Edits to a minibinder against a Streptomyces short-chain dehydrogenase/reductase

The starting design was a 76-residue minibinder modelled against a Streptomyces short-chain dehydrogenase/reductase (SDR), or possibly one domain of it. All structures and binding effects described here were computed, not measured.

Target: MGIASHRGSHGSAVGAATRGALLAMLPSLALELAPRRIRVDTVSPGATETPLFDKLGIPRSGRDAMRTKIPFERFGSSQEVAEVVAFLASDAAGYVTGQDVAVAGGYGLRA

Starting design: MEVEEVEYEGSGPVAVIDPYNDKNKATVIEDLEGDPAVKVKRPENFDKFSEEQKKAAKRAIKLMKETVKLVQKLFQ

Predicted structure:
């Protein structure tokens, strides 16, 4: 899950718990909002390229180790996340609701 | 909404809440971790929520934000 610099703990357990909570509550929220003709979805970003790697002094070996945990073997970009957000906000997503979309290159799918 | 109307800074999860009918969409895009991770260039689309829809959307955002905060607090 996200590695934003200004948030508290950033671990796989925190990310998994956060996404799990959203996955659990979204169906109920979507059902409550549907009579008011409101869709609700979330986007859960995985590891993205960030200038923060340099500011935190994370060496190349540490970044390489992080990438090996991602099935796509690369970080995502902020633009890739923004495109999914824009899609969910568009008319093309008009029949989508109650969904959390992980934009994570497959991170989190391993057993 | 068009892709260039959204900027994401790589922060945590983002909620997208959108009233739907054929052409009268208004979108709330909310960073669930407290600081805006997403900027939207859309002043006219936001104004199309009815008062009832705004109330319901704000309640949903509050519940999601409080849930995310609670989970993060438990892992500190």
């Amino acid at each position: 899950m996200g590695i934003a610099s200004h948030r508290g703990s950033h671990g796989s357990a925190v990310g998994a718990a956060t996404r799990g909570a959203l996955l659990a509550m979204l169906p109920s929220l979507a059902l409550e909002l549907a009579p008011r003709r409101i869709r609700v979805d979330t986007v859960s970003p995985g590891a993205t390229e960030t200038p923060l790697f340099d500011k935190l002094g994370i060496p190349r070996s540490g970044r390489d180790a992080m990438r090996t945990k991602i099935p796509f073997e690369r970080f995502g970009s902020s633009q890739e996340v923004a495109e999914v957000v824009a899609f969910l906000a568009s008319d093309a997503a008009g029949y989508v609701t109650g969904q959390d979309v992980a934009v994570a290159g497959g991170y989190g799918l391993r057993a | 909404m068009e892709v260039e109307e959204v900027e994401y800074e790589g922060s945590g999860p983002v909620a997208v809440i959108d009233p739907y009918n054929d052409k009268n969409k208004a979108t709330v895009i909310e960073d669930l971790e407290g600081d805006p991770a997403v900027k939207v260039k859309r002043p006219e689309n936001f104004d199309k929520f009815s008062e009832e829809q705004k109330k319901a959307a704000k309640r949903a955002i509050k519940l999601m934000k409080e849930t995310v905060k609670l989970v993060q607090k438990l892992f500190q």

The binder's second strand paired with a target strand, with backbone hydrogen bonds from binder Val14, Val16, Asp18 and Tyr20 to target Val43, Asp41, Arg39 and Arg37, respectively. On one side, binder Val6, Tyr8, Thr27 and Ile29 covered the target helix running from Ser78 to Ala89. On the other, the binder's helix lay along the target surface from Ala13 to Leu29. This design was the first running best.

1. I17E+A60L. Binder Ile17 had packed against target Val40, and binder Ala60 had grazed target Leu29 and Leu33. Under these edits, predicted affinity fell sharply. No reliable binding mode emerged. A carboxylate against valine would be costly to bury, and leucine may have crowded the helix, but the two effects could not be separated.

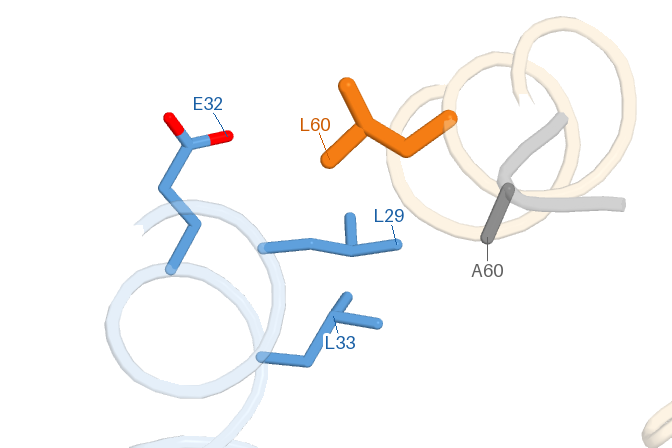
A60L is shown with target Leu29, Glu32 and Leu33, with the old side chain gray, the new one orange and target residues blue. These views use one predicted model apiece and draw its polar contacts as dashes; a bond that most other predictions lack is treated as absent in the text.

2. T27I+A56M+M64S. Binder Thr27 had rested on target Ala89, Ala56 had brushed target Leu33, Arg36 and Ile38, and Met64 had lain across target Leu22, Met25 and Leu29. With these edits, modelled binding weakened greatly. The binder could not be placed confidently. Serine is too short and polar to cover methionine's greasy patch, a plausible cause alongside the other edits.

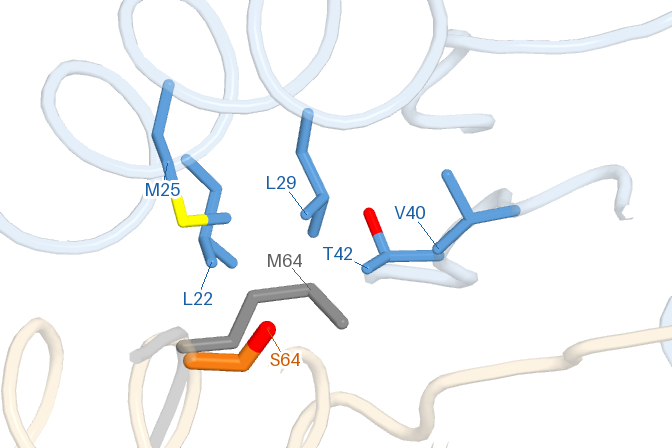
M64S is shown with target Leu22, Met25, Leu29, Val40 and Thr42.

3. V3Q+L32F. Binder Val3 had contacted target Glu83, and binder Leu32 had packed against target Leu22. With both edits applied, predicted binding was reduced. The modelled complex was uncertain, leaving open whether the polar glutamine or the larger, rigid phenylalanine was responsible.

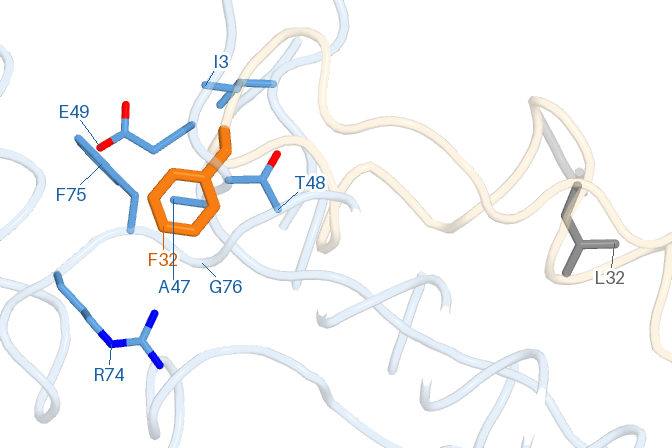
L32F is shown with target Ala47, Thr48, Glu49 and Phe75, with the variant laid onto the earlier design's pose.

4. E9D+S11Y+L32R. Binder Glu9 had lightly touched target Ser78, Ser11 had skimmed target Ala4 and Pro45, and Leu32 had sat against target Leu22. Under these edits, computed affinity dropped steeply. No dependable pose was found. Arginine would put a charge at a hydrophobic contact, although the loop edits could also have contributed.

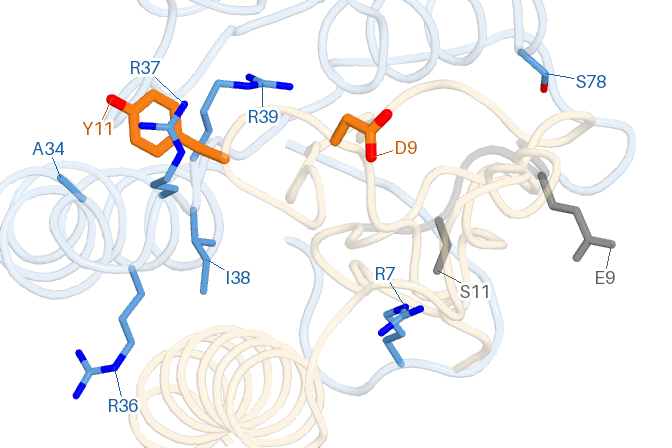
S11Y and E9D are shown with target Arg7, Arg36, Arg37 and Ser78, with the variant laid onto the earlier design's pose.

5. M1L+E2A. Binder Met1 had packed against target Ala89, while Glu2 had only just reached target Ala86. With these edits, predicted binding held about steady. Leucine kept the Ala89 contact, and alanine made no lasting one. One nonpolar side chain apparently substituted for another, but the starting design remained the running best.

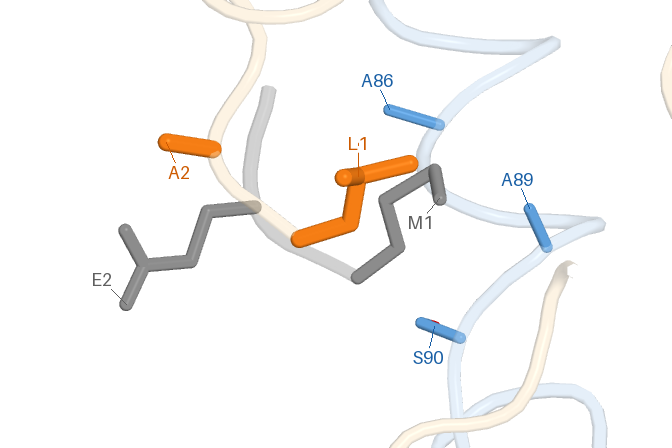
M1L and E2A are shown with target Ala86, Ala89 and Ser90.

6. G10E+V14R. Binder Gly10 had grazed target Thr48, and binder Val14 had shared a backbone hydrogen bond with target Val43. With these edits applied, binding was expected to be weaker. The binder's placement was unresolved. Glutamate may have restricted the loop, or the long, charged arginine may have disturbed strand pairing.

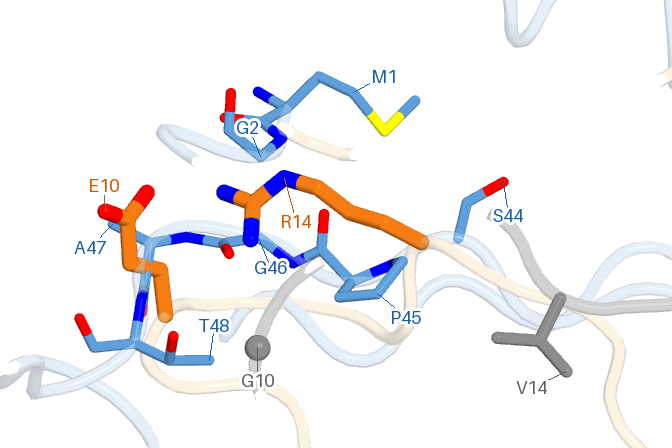
V14R and G10E are shown with target Ser44 through Thr48, with the variant laid onto the earlier design's pose.

7. V14L+D31E. Binder Val14 had paired with target Val43, whereas binder Asp31 had made no persistent target contact. Under these edits, predicted affinity moved downward. Leucine retained the backbone bond, Glu31 stayed clear, and binder Tyr20 gained a hydrogen bond to the backbone of target Ala34. These contacts did not explain the decline, though β-branched valine generally favors strands more than leucine does.

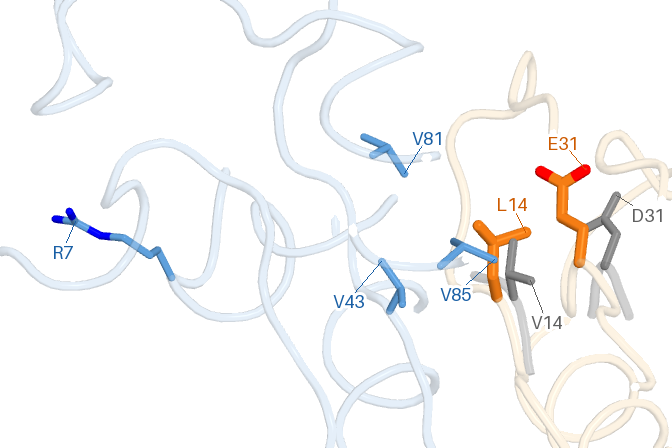
V14L and D31E are shown with target Arg7, Val43, Val81 and Val85.

8. V14Y+A56I. Binder Val14 had bonded to the backbone of target Val43, and binder Ala56 had lain just within reach of target Leu33, Arg36 and Ile38. With these edits, modelled binding weakened. No trustworthy complex resulted. Three larger replacements for Val14 had now accompanied declines, suggesting limited room, although none was tested alone.

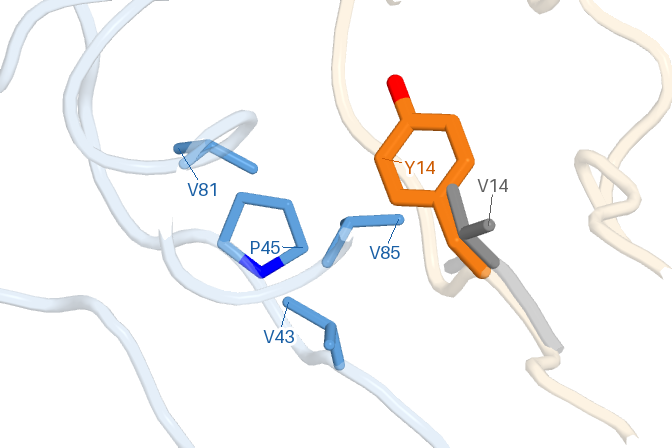
V14Y is shown with target Val43, Pro45, Val81 and Val85.

9. P13V+A56D. Binder Pro13 had packed against target Leu22, and binder Ala56 had brushed target Leu33, Arg36 and Ile38. With these edits applied, predicted binding was reduced. Val13 touched target Leu22 and Thr42, while Asp56 pressed against all three of alanine's neighbors and formed a salt bridge with Arg36. However, the salt bridges from binder Lys25 to target Asp91 and binder Arg59 to target Glu32 disappeared. The extra bulk at position 56 may have shifted the binder.

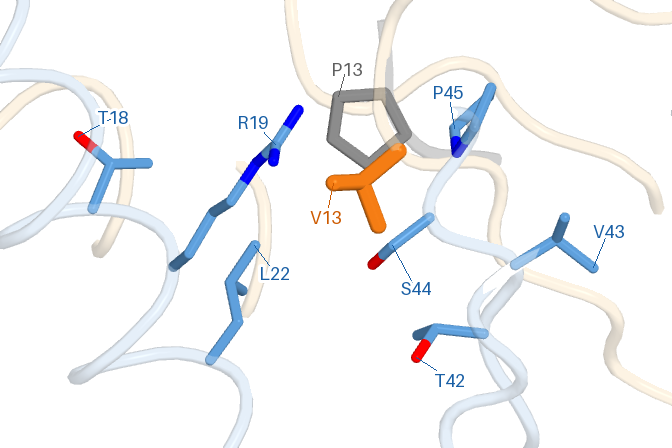
P13V is shown with target Leu22, Thr42 and Val43.

10. D18V+Q53M. Binder Asp18 had met target Arg39 through packing, a backbone hydrogen bond and a salt bridge. Binder Gln53 had bonded to the backbone of target Arg36 and packed against target Ile38. Under these edits, predicted affinity rose, and the variant became the running best. Val18 lost only the salt bridge, and Met53 merely skimmed target Arg36 through Ile38. Binder Lys25 gained a hydrogen bond to the backbone of target Ala89, and binder Met64 reached target Val40. Closer seating may have outweighed the lost polar contacts.

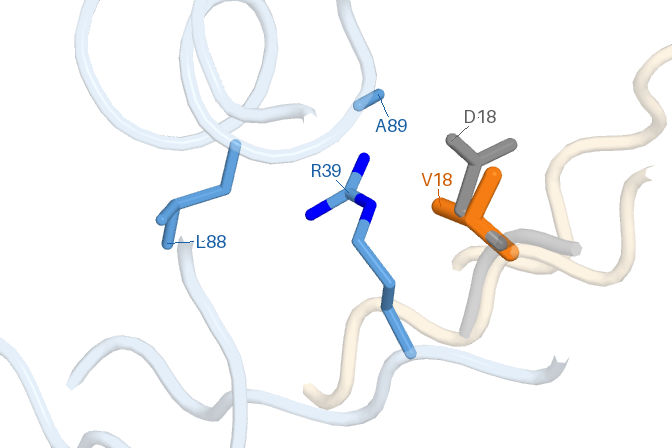
D18V is shown with target Arg39, Leu88 and Ala89.

11. V3R+A60Q. Binder Val3 had packed against target Ala82 and Glu83, and binder Ala60 against target Leu29. With these edits, computed binding weakened. Arg3 moved to target Ala86 and Ser90, hydrogen-bonding to the latter, and Gln60 lay against target Leu33. Binder Val18 gained target Ala89, but binder Met1, Tyr20 and Met64 lost their packing against target Ala89, Arg39 and Val40, respectively. The longer side chains probably altered the fit.

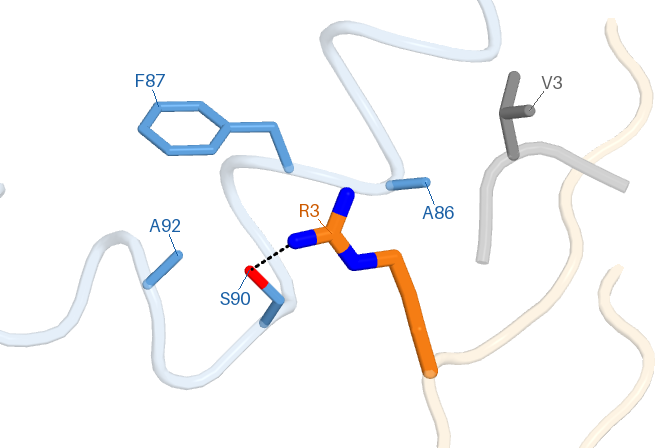
V3R is shown with target Ala86, Phe87, Ser90 and Ala92, with the old binder laid onto the new pose.

12. P19I+M53Q. Binder Pro19 had only grazed target Arg37 and Ile38, and binder Met53 had loosely touched target Arg36 through Ile38. With these edits applied, predicted binding was enhanced, giving a new running best. Ile19 packed against target Ile38, the restored Gln53 again bonded to the backbone of target Arg36, and binder Val18 reached target Ala89. Isoleucine suits a strand better than proline and offers more nonpolar surface, but either edit could have supplied the gain.

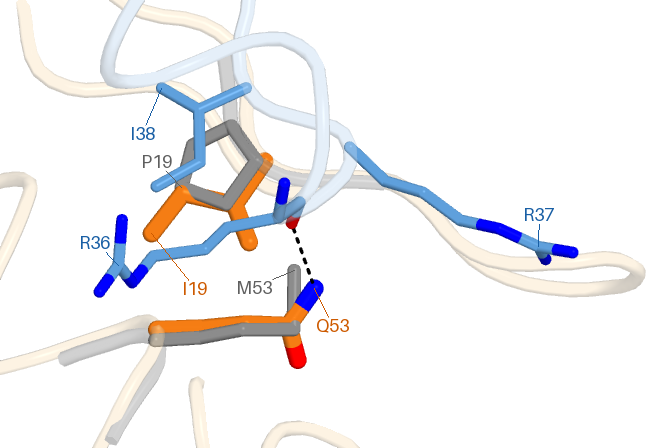
M53Q and P19I are shown with target Arg36, Arg37 and Ile38.

13. P13I+Y20F+D22E. Binder Pro13 had contacted target Leu22, Tyr20 had paired with target Arg37 and packed against Arg37 and Arg39, and Asp22 had formed a salt bridge with Arg37. Under these edits, predicted affinity barely moved, and the running best stood. Ile13 added target Arg19 and Thr42, Phe20 added target Ile38, and binder Ala60 settled against target Leu29. Glu22 lost the salt bridge, and binder Glu52 stopped packing against target Arg36. Gains and losses may have cancelled.

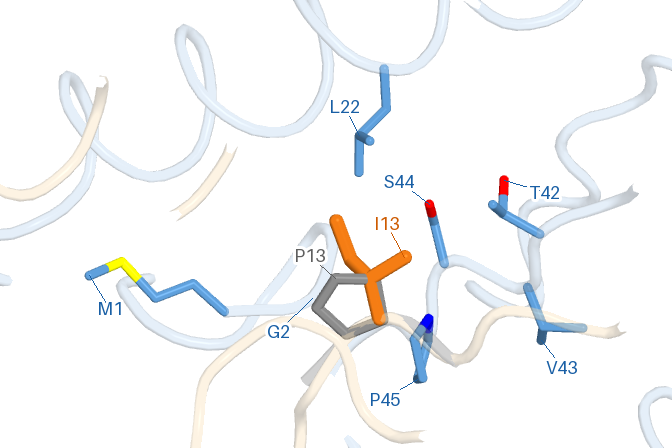
P13I is shown with target Leu22, Thr42 and Val43.

14. E33K+Q53R. Binder Glu33 had lacked a steady target contact, and binder Gln53 had bonded to the backbone of target Arg36. With these edits, modelled binding weakened. Lys33 stayed clear, Arg53 kept the hydrogen bond, and both Arg53 and binder Ala56 packed against target Arg36. Both edits made the binder more positive, which may have been unfavorable given target Arg36, Arg37 and Arg39.

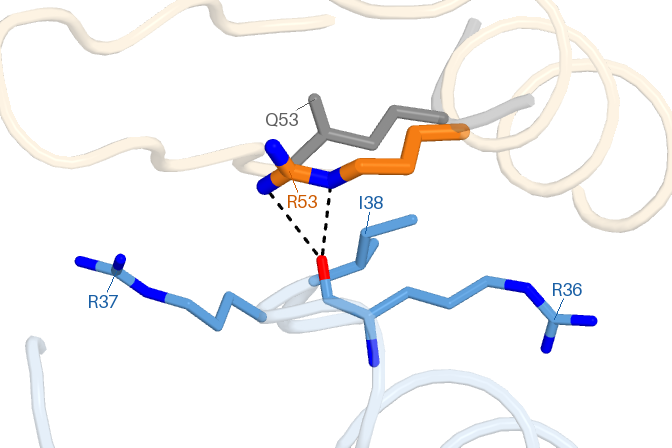
Q53R is shown with target Arg36, Arg37 and Ile38.

15. V18D+P36K+E44P. Binder Val18 had paired with target Arg39 and packed against Arg39 and Ala89, while binder Pro36 and Glu44 had made no lasting target contact. With these edits applied, predicted binding was enhanced, and the variant became the running best. Asp18 gave up Ala89 but recovered the Arg39 salt bridge. Lys36 and Pro44 remained off the interface and may have affected the binder's fold. Since both directions of the Asp/Val exchange accompanied predicted gains, neither residue was shown to be superior.

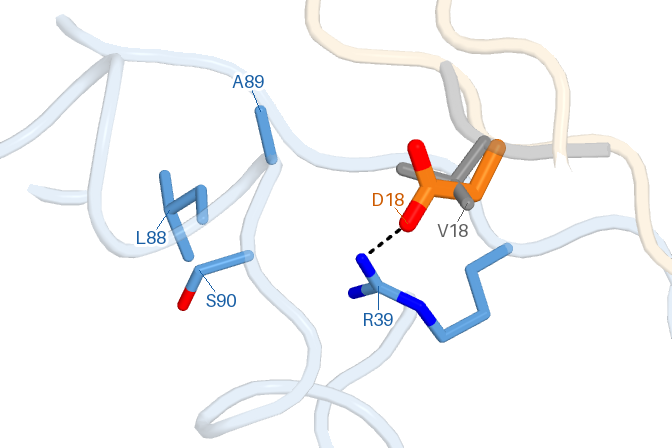
V18D is shown with target Arg39, Leu88, Ala89 and Ser90.

16. E2K+I19R+Y20W. Binder Glu2 had brushed target Ala86, Ile19 had packed against target Ile38, and Tyr20 had lain against target Arg37 and bonded to its backbone. Under these edits, predicted affinity fell sharply. Lys2 still grazed Ala86, Arg19 moved to target Arg37, and Trp20 shifted to target Arg39 and Gly94 without the backbone bond. Binder Gln53 picked up target Ile38, but binder Leu63 lost target Met25 and binder Met64 lost target Val40. Charge repulsion and the bulky indole may have frayed the strand pairing.

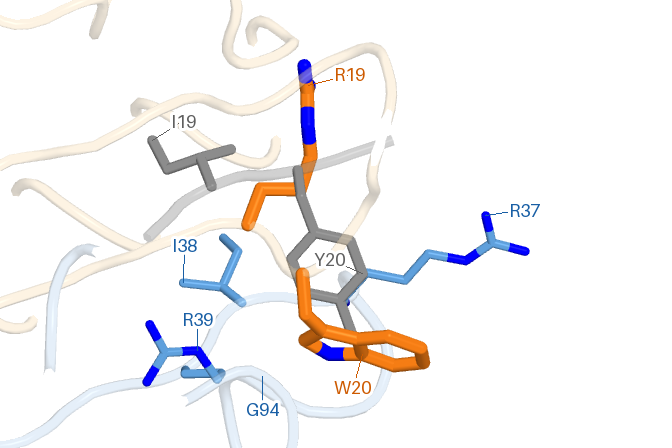
Y20W and I19R are shown with target Arg37, Ile38, Arg39 and Gly94, with the old binder laid onto the new pose.

17. Y8Q+T67W. Binder Tyr8 had covered target Pro45, Ser78, Val81 and Ala82, with a backbone hydrogen bond to Ser78, and binder Thr67 had touched target Met25. With these edits, computed binding weakened. Gln8 kept only the packing against Ser78 and Val81. Trp67 packed against target Ala21 and Met25 and bonded to the Ala21 backbone, while binder Gln72 bonded to target Thr18. Binder Val14 lost target Val85, and binder Met64 lost target Leu22. The new contacts apparently failed to offset the lost hydrophobic coverage.

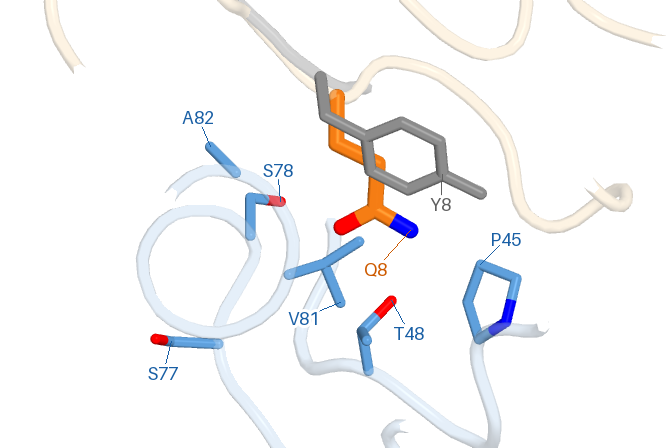
Y8Q is shown with target Pro45, Ser78, Val81 and Ala82.

The best design overall was variant 15. With positions 18 and 53 reverted, it differed from the start by P19I+P36K+E44P, and only Ile19 among these touched the target. It was predicted to bind far better than the starting design, through a confidently modelled interface.

Final design: MEVEEVEYEGSGPVAVIDIYNDKNKATVIEDLEGDKAVKVKRPPNFDKFSEEQKKAAKRAIKLMKETVKLVQKLFQ

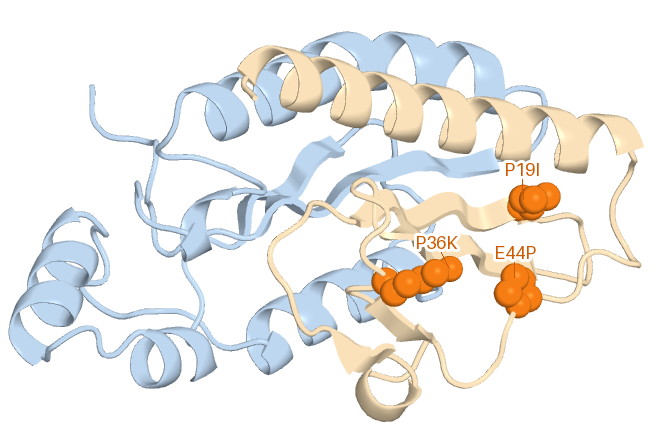
The final complex is shown with the target pale blue, the binder pale orange and side chains that differ from the start as orange spheres.

Every variant combined edits, so preferences at single positions remain inferences. The predictions favored a binder strand paired with target Arg37 through Val43. It carried compact valines at positions 14 and 16, isoleucines at 17 and 19 against target Val40 and Ile38, aspartate or valine at 18, and tyrosine or phenylalanine at 20. On one flank, binder Tyr8 covered target Pro45 and Val81, supported by nonpolar Val3, Val6 and Ile29. On the other, binder Leu32, Met64 and Val68 covered the hydrophobic patch around target Leu22, with small alanines at 56 and 60. Near the target's arginines, the predictions favored neutral or acidic partners such as binder Asp22, Glu52 and Gln53. They argued against added positive charge there, polar replacements at hydrophobic contacts, and extra bulk at binder positions 14, 56 and 60.